Side-chain edits at the interface of a minibinder and a PRC-barrel domain

The target was a PRC-barrel domain-containing protein from Clostridia, possibly a single domain of it, with the sequence: MRNMRLLVGMPVICEGRKLGRVVQAQASDDLTHMIGLFIDAGIRGTRFIPSKDVIMLGEVAILVDSAGQRSERKDCGYPRRALDTEGKRLGAICSANVNEISLNIESLELSTGWLEDILSGRRRVKQFSVTQPGGEVVVIEWEGETE

The starting design was a helical minibinder of 83 residues: HEEEEEEEEEKRMLLKELAALIIEVKKFIKEQKKKGTKKSRKKVKKAKKQLKKAKKVLDNPDKYSPKQLEKMIKSAVKFLRSQ

Co-folded model of the target and the binder:
């Protein structure tokens, strides 16, 4: 399991050489999987590497099959707020946990406030489905918190 | 030179990732042995081949370039994904 937020700054290796460092991981709109990585490749600029070219999200390095394409960094794009199907606020989506080989999203991390985060930690939501993707607000169907 | 130091650092990172993959392949073998089917025994046999290749690399790391190490890692990952 790898936390998508914690990928930021990790070295990216392509063909045995350092390509750059992760700037941001991008999730699918329905939050089912990682779709790619934005890389700061120094003089080569910002590059986007699609998930099909990601070999794995390692412990110390991310390995990729290609240098991707030059791209401007997208806005961090994933929804800021999650609601349940009754409109109740579940929290802000801060990150997602992905399988380092399949790149599937297995859980979300929700923040309900900075004080609550300090006292109780962030919510981890596993068994969920996005019923209304896109925008700043998503609606998710959720079976409850897990550890 | 700076390039030589970067290559050695890249090699160290790749060796750490290969070592972590050995752990994952060993876990896969353990899980498949619990199933005890003919199909799972074939998977164990293939996984042991991956494990043997990786251990050979870790026994003599100086013989391998960073590119060769990445190819070894990719092979193990492809195996795990196909299961």
């Amino acid at each position: 399991m790898r936390n998508m937020r914690l990928l930021v700054g990790m070295p990216v290796i392509c063909e045995g050489r350092k390509l750059g460092r992760v700037v941001q991981a991008q999730a699918s709109d329905d939050l089912t999987h990682m779709i790619g990585l934005f890389i700061d490749a120094g003089i080569r600029g910002t590059r986007f590497i699609p998930s099909k070219d990601v070999i794995m999200l390692g412990e110390v390095a991310i390995l990729v099959d290609s240098a991707g394409q030059r791209s401007e960094r997208k806005d961090c794009g994933y929804p800021r707020r999650a609601l349940d199907t009754e409109g109740k606020r579940l929290g802000a989506i801060c990150s997602a946990n992905v399988n380092e080989i399949s790149l599937n999203i297995e859980s979300l991390e929700l923040s309900t406030g900075w004080l609550e985060d300090i006292l109780s930690g962030r919510r981890r939501v596993k068994q969920f489905s996005v019923t209304q993707p896109g925008g700043e607000v998503v609606v998710i169907e959720w079976e409850g918190e897990t550890e | 030179h700076e390039e030589e130091e970067e290559e050695e650092e890249e090699k160290r990172m790749l060796l750490k990732e290969l070592a972590a993959l050995i752990i994952e392949v060993k876990k896969f073998i353990k899980e498949q042995k619990k199933k005890g089917t003919k199909k799972s025994r074939k998977k164990v046999k293939k996984a042991k081949k991956q494990l043997k290749k990786a251990k050979k690399v870790l026994d003599n790391p100086d013989k391998y370039s960073p590119k060769q190490l990445e190819k070894m890692i990719k092979s193990a990952v492809k195996f795990l994904r196909s299961q």

The site combined hydrophobic strand residues of the target (Ile13, Ile55, Met56 and Leu63) with loops bearing the acidic Glu15, Glu59, Asp65 and Glu100. It also took in a basic pair, target Arg17 and Lys18. The binder met this surface with its first and third helices. Nothing was measured in the laboratory: both the structures and the effect of each edit were computed.

With alanine 20 changed to phenylalanine and glutamate 24 to arginine, both in the first helix, the binder's predicted affinity rose. Ala20 had only grazed target Glu59, whereas the phenyl ring lay against it. Glu24 had lacked a stable partner, while Arg24 formed a salt bridge with target Glu100. Added surface or complementary charge could each explain the gain, which came although binder Lys74 no longer rested against target Asp65. Both edits were carried forward as the running best.

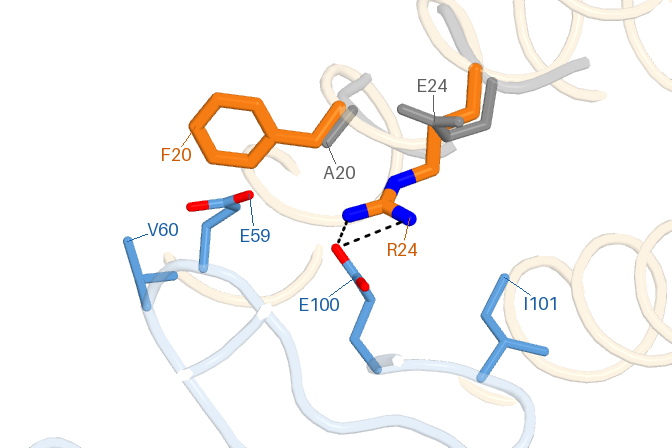
Alanine 20 to phenylalanine and glutamate 24 to arginine, with old side chains in gray, new ones in orange and target residues, including Glu59 and Glu100, in blue. In every panel, a dashed line is a polar contact in that particular model; only those that persist from model to model count as bonds in the text.

Changing glutamate 10 to lysine and arginine 81 to lysine likely made a far looser binder than the running best. In the first helix, Glu10 had lain against target Arg17 and Lys18 and hydrogen bonded to the Lys18 backbone. Lys10 bonded to the backbone of target Gly16 instead and brought a positive charge beside the basic pair. In the third helix, Lys81 lost the arginine's hydrogen bonds to the backbone of target Ile55 and Ile101. This variant alone could not apportion the loss.

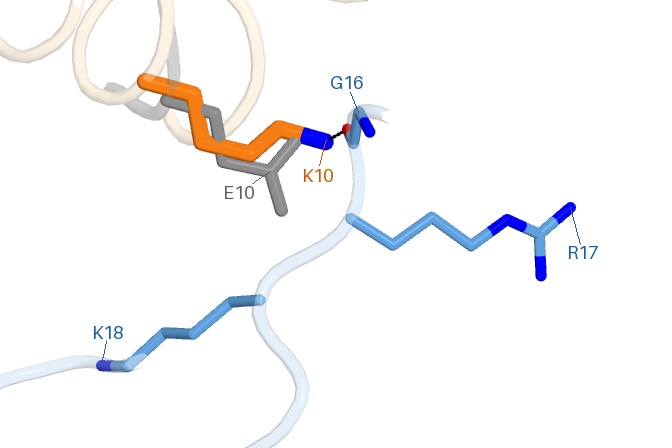
Glutamate 10 to lysine, beside target Gly16, Arg17 and Lys18.

When valine 77 to arginine was introduced into the running best, modelled binding declined sharply. Val77, in the third helix, had nestled among target Ile55, Met56 and Ile101. The variant could not be placed reliably on the target, so its contacts were unknown, but a long, charged side chain probably fitted this hydrophobic patch poorly.

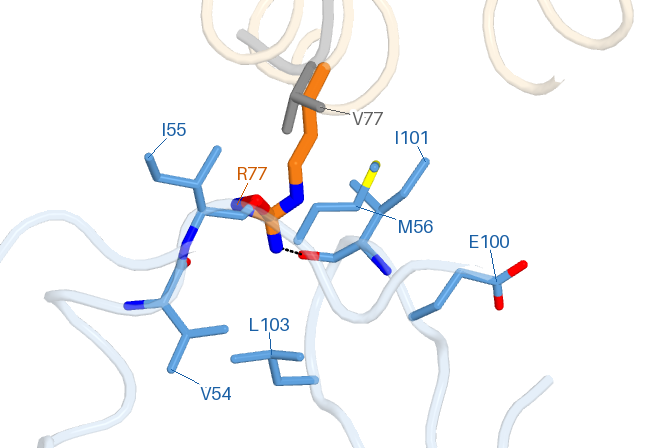
Valine 77 to arginine, with target residues including Ile55, Met56 and Ile101.

Following the edit of glutamate 70 to glutamine, the binder was predicted to hold the target more tightly. Glu70, in the third helix, had hydrogen bonded to the backbone of target Glu15 and Gly16, but sat near the like charge of target Asp65. Gln70 kept those bonds and added others to the backbone of target Ile13 and Val64, while binder Lys74 settled back against Asp65. The neutral amide presumably relieved repulsion and, unlike a carboxylate, could donate hydrogen bonds as well as accept them. This variant became the running best.

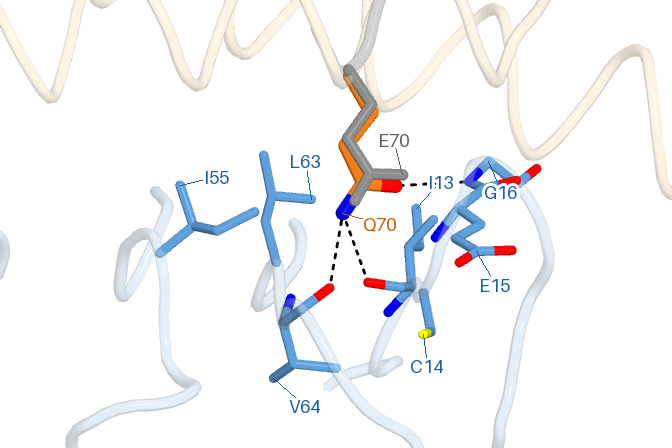
Glutamate 70 to glutamine, with target residues including Ile13, Glu15, Gly16 and Val64.

With glutamate 17 changed to isoleucine in the first helix, computed affinity fell. Glu17 had hydrogen bonded to the backbone of the target loop at Glu59, Val60 and Ala61. Isoleucine made nonpolar contacts with target Met56, Ala61 and Leu63, but these apparently did not compensate for the lost bonds.

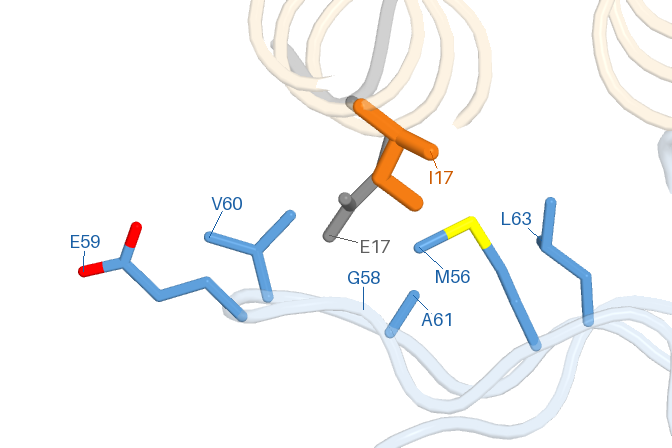
Glutamate 17 to isoleucine, beside target Met56, Gly58 to Ala61, and Leu63.

Changing methionine 13 to leucine likely left binding neither tighter nor looser. From the first helix, both side chains touched target Pro11, Ile13, Val60 and Ala61, suggesting that a hydrophobic residue of similar size sufficed. The running best kept methionine.

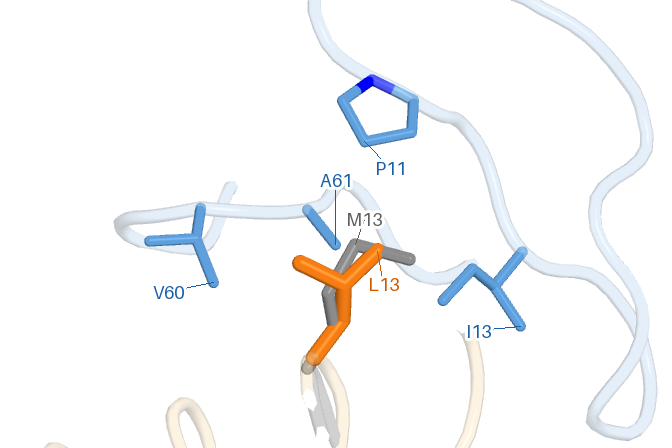
Methionine 13 to leucine, with target Pro11, Ile13, Val60 and Ala61.

When proline 66 to glutamate and glutamine 70 to isoleucine were introduced together, predicted binding declined steeply. Pro66, in the third helix, had rested on target Gly16, which Glu66 hardly reached. Ile70 retained contact with target Glu15 but none of the glutamine's hydrogen bonds, and the first helix lost some hydrophobic contacts too. The missing bonds were a plausible cause, though the proline edit may have contributed.

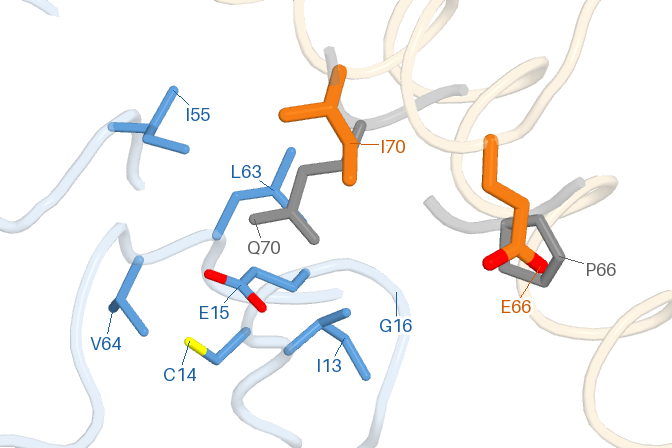
Proline 66 to glutamate and glutamine 70 to isoleucine, near target Ile13 to Gly16, Ile55 and Val64.

Following the edits of methionine 13 to leucine and methionine 72 to alanine, the binder was expected to bind about as tightly as the running best. Leu13 still met target Pro11, Ile13 and Val60, and position 72, in the third helix, had no lasting target contact in either form. Binder Gln70 lost its hold on target Ile13 and Cys14 at no evident cost. Neither edit was kept.

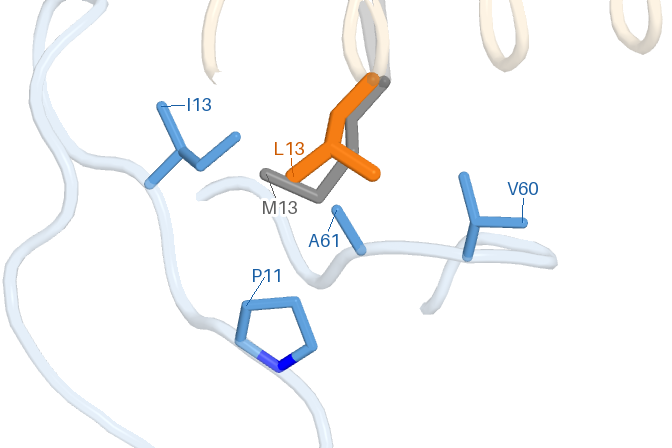
Methionine 13 to leucine, beside target Pro11, Ile13, Val60 and Ala61.

With arginine 81 changed to lysine on its own, predicted affinity stayed roughly where it was, and arginine was retained. Lysine still leaned on target Ile101 but gave up the hydrogen bonds to the backbone of target Val54, Ile55 and Ile101. Those bonds therefore seemed dispensable, which pointed to Lys10 as the source of the earlier paired loss, although the running best had since changed.

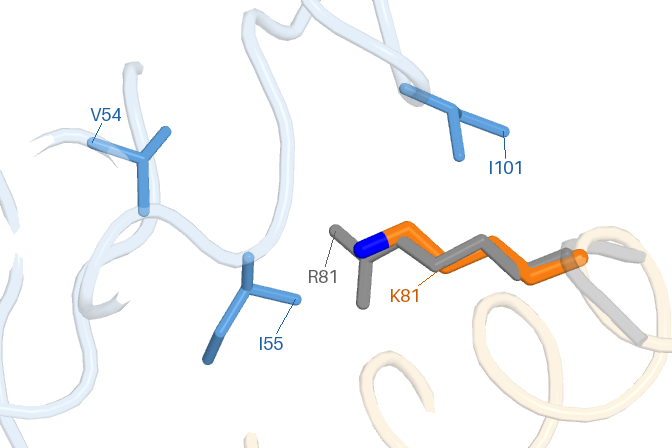
Arginine 81 to lysine, with target Val54, Ile55 and Ile101.

Changing glutamate 10 to lysine and arginine 24 to lysine likely loosened binding greatly. Lys24 preserved the salt bridge with target Glu100, whereas Lys10 again lost the contact and backbone bond with target Lys18. Although Lys10 was never tested alone, two large losses suggested that a positive charge was unwelcome beside the target's basic pair.

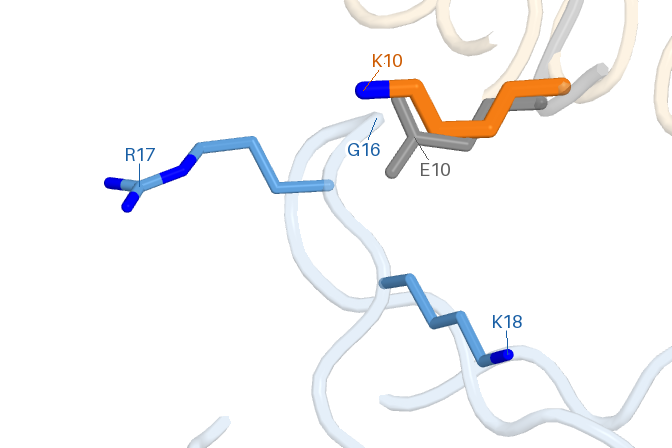
Glutamate 10 to lysine, with target Gly16, Arg17 and Lys18.

When lysine 46 to glutamine was introduced, modelled binding held steady. This position lay in the second helix, where neither side chain engaged the target, and the edit was not kept.

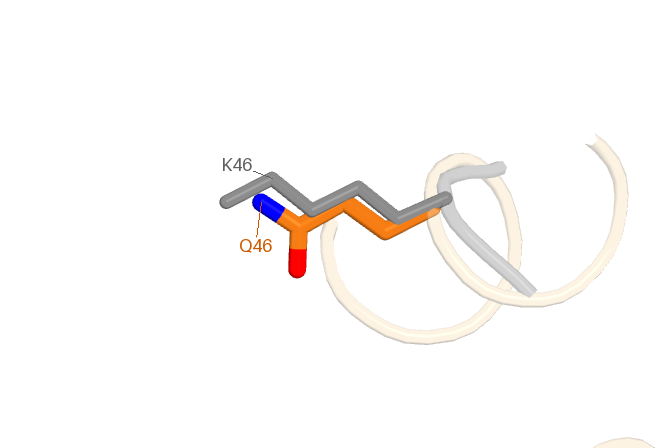
Lysine 46 to glutamine, with no target residue near enough to be drawn.

Following the edits of arginine 24 to aspartate and glutamine 70 to leucine, the binder was predicted to bind far less tightly. Asp24 replaced the salt bridge to target Glu100 with a pairing of like charges. Leu70 touched target Glu15, Ile55 and Leu63, but its side chain could not hydrogen bond to the backbone. Either change, or both, could have caused the loss.

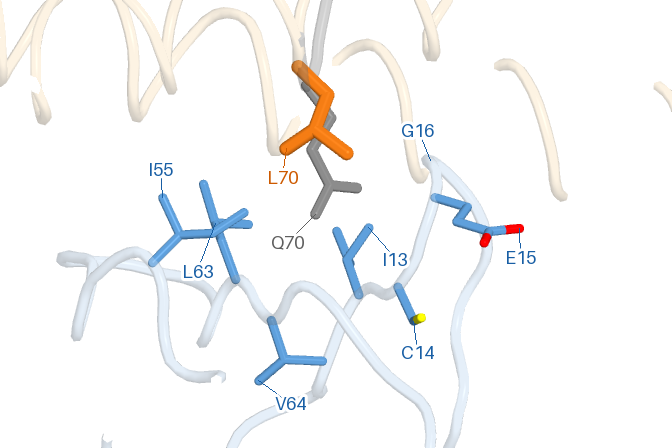
Glutamine 70 to leucine, with target residues including Glu15, Ile55 and Leu63.

With leucine 80 changed to isoleucine in the third helix, computed affinity was essentially unchanged. Both isomers lay against target Ile101, so their branching seemed to matter little. Leucine stayed.

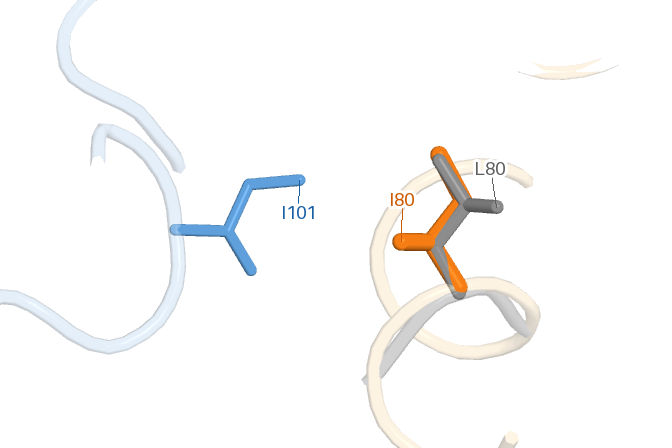
Leucine 80 to isoleucine, beside target Ile101.

Changing glutamate 2 to proline likely made the binder neither tighter nor looser, and the edit was dropped. Neither residue had a persistent contact with the target, and proline, though disruptive within a helix, is often tolerated this near its start.

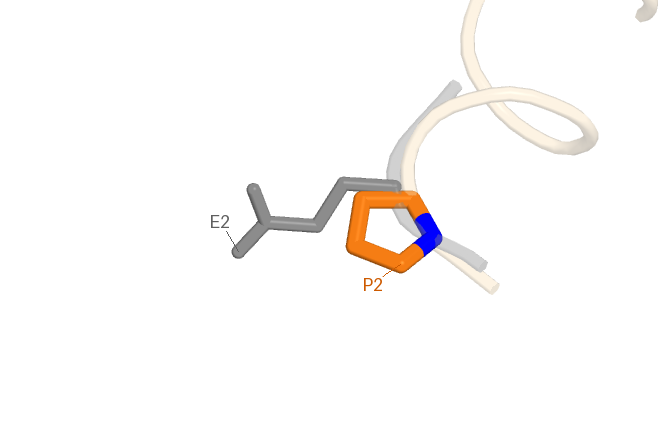
Glutamate 2 to proline, with no target residue close enough to show.

When phenylalanine 20 to isoleucine was introduced, predicted binding held steady. Isoleucine met target Glu59 as the ring had, so an aromatic side chain appeared unnecessary. Phenylalanine remained in the running best.

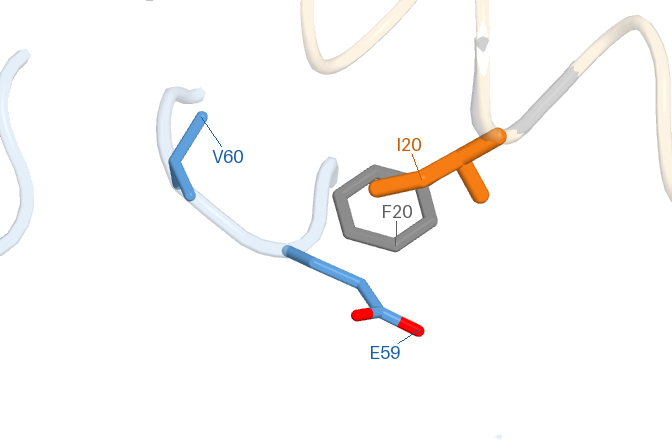
Phenylalanine 20 to isoleucine, beside target Glu59 and Val60.

Following the edits of leucine 14 to asparagine and glutamine 70 to tyrosine, the binder was expected to bind less tightly. In the first helix, Asn14 traded hydrophobic contact with target Ile13 and Leu63 for a hydrogen bond to the backbone of target Gly16. Tyr70 bonded to target Asp65 but lost the glutamine's backbone bonds. The new polar contacts, including a salt bridge from binder Glu10 to target Arg17, apparently fell short of those lost, though the two edits' effects could not be separated.

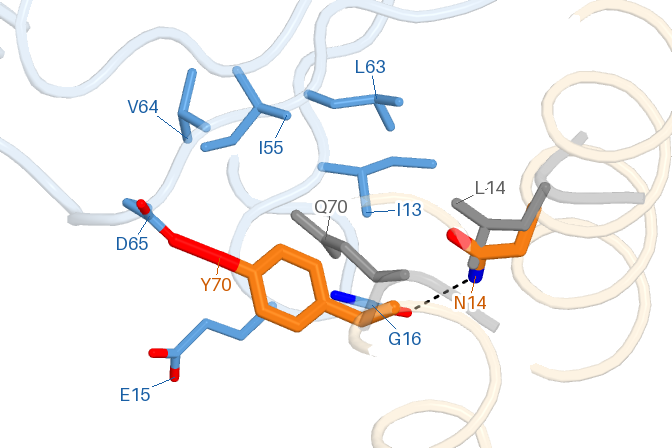
Leucine 14 to asparagine and glutamine 70 to tyrosine, with target residues including Ile13, Gly16, Leu63 and Asp65.

With arginine 81 changed to glutamate, predicted affinity fell sharply. No dependable model of the complex emerged, so new contacts could not explain the result. Arginine had bonded to the backbone of target Val54, Ile55 and Ile101, yet lysine had managed without those bonds. The likelier cause was thus a negative charge near backbone carbonyls and the acidic loop holding target Glu100.

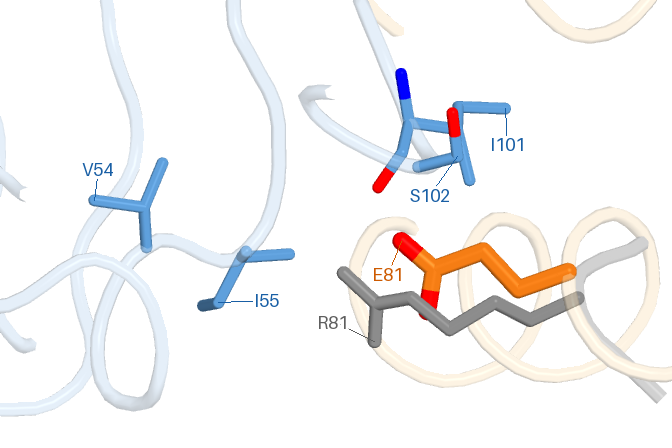
Arginine 81 to glutamate, laid onto the earlier design's pose, with target Val54, Ile55, Ile101 and Ser102.

Changing lysine 74 to histidine in the third helix likely left binding about as tight as in the running best. Histidine kept the contact with target Ile55 but lost the salt bridge to target Asp65, which therefore seemed to contribute little. The edit was not carried forward.

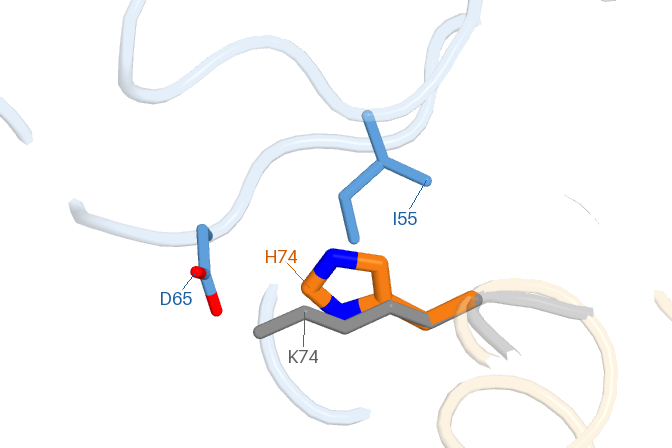
Lysine 74 to histidine, beside target Ile55 and Asp65.

The best design overall combined alanine 20 to phenylalanine, glutamate 24 to arginine and glutamate 70 to glutamine. It was predicted to bind far better than the starting design, through a confidently modelled interface, and had the sequence: HEEEEEEEEEKRMLLKELAFLIIRVKKFIKEQKKKGTKKSRKKVKKAKKQLKKAKKVLDNPDKYSPKQLQKMIKSAVKFLRSQ

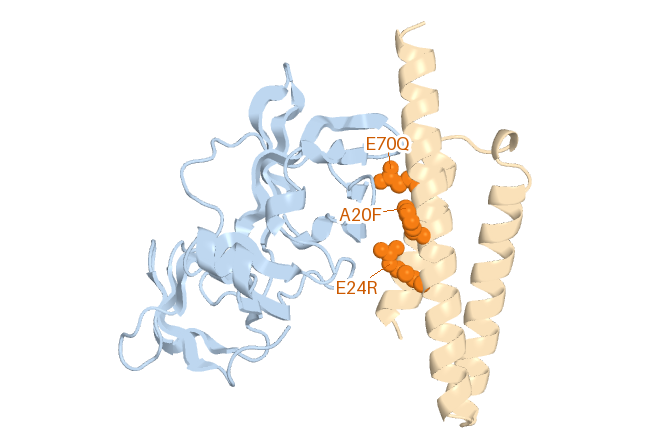
The whole final complex, with the target in pale blue, the binder in pale orange and the side chains that differ from the start as orange spheres.

Taken together, the predictions favored a binder whose polar side chains hydrogen bonded to the target's backbone. The clearest cases were Gln70, a neutral amide against the target's Ile13 to Gly16 stretch, and Glu17, against its Glu59 to Ala61 loop. Variants with aliphatic residues at either binder position fared worse, although at position 70 these always came with a second edit. The predictions also favored locally matched charge: glutamate at binder position 10, beside target Arg17 and Lys18, and a basic residue at 24, opposite target Glu100, both inferred from paired edits, along with arginine or lysine at 81.

For the target's hydrophobic strands, the predictions favored a compact nonpolar residue such as valine at binder position 77. Binder Leu14, Leu21 and Ile73 also covered these strands, though none was tested alone. Similar hydrophobic residues were interchangeable at binder positions 13, 20 and 80, and edits away from the interface made little difference. The changes to avoid, on these predictions, were arginine at 77, an acid at 81 or probably 24, probably lysine at 10, and the exchange of backbone hydrogen bonds at 17 or 70 for nonpolar contact.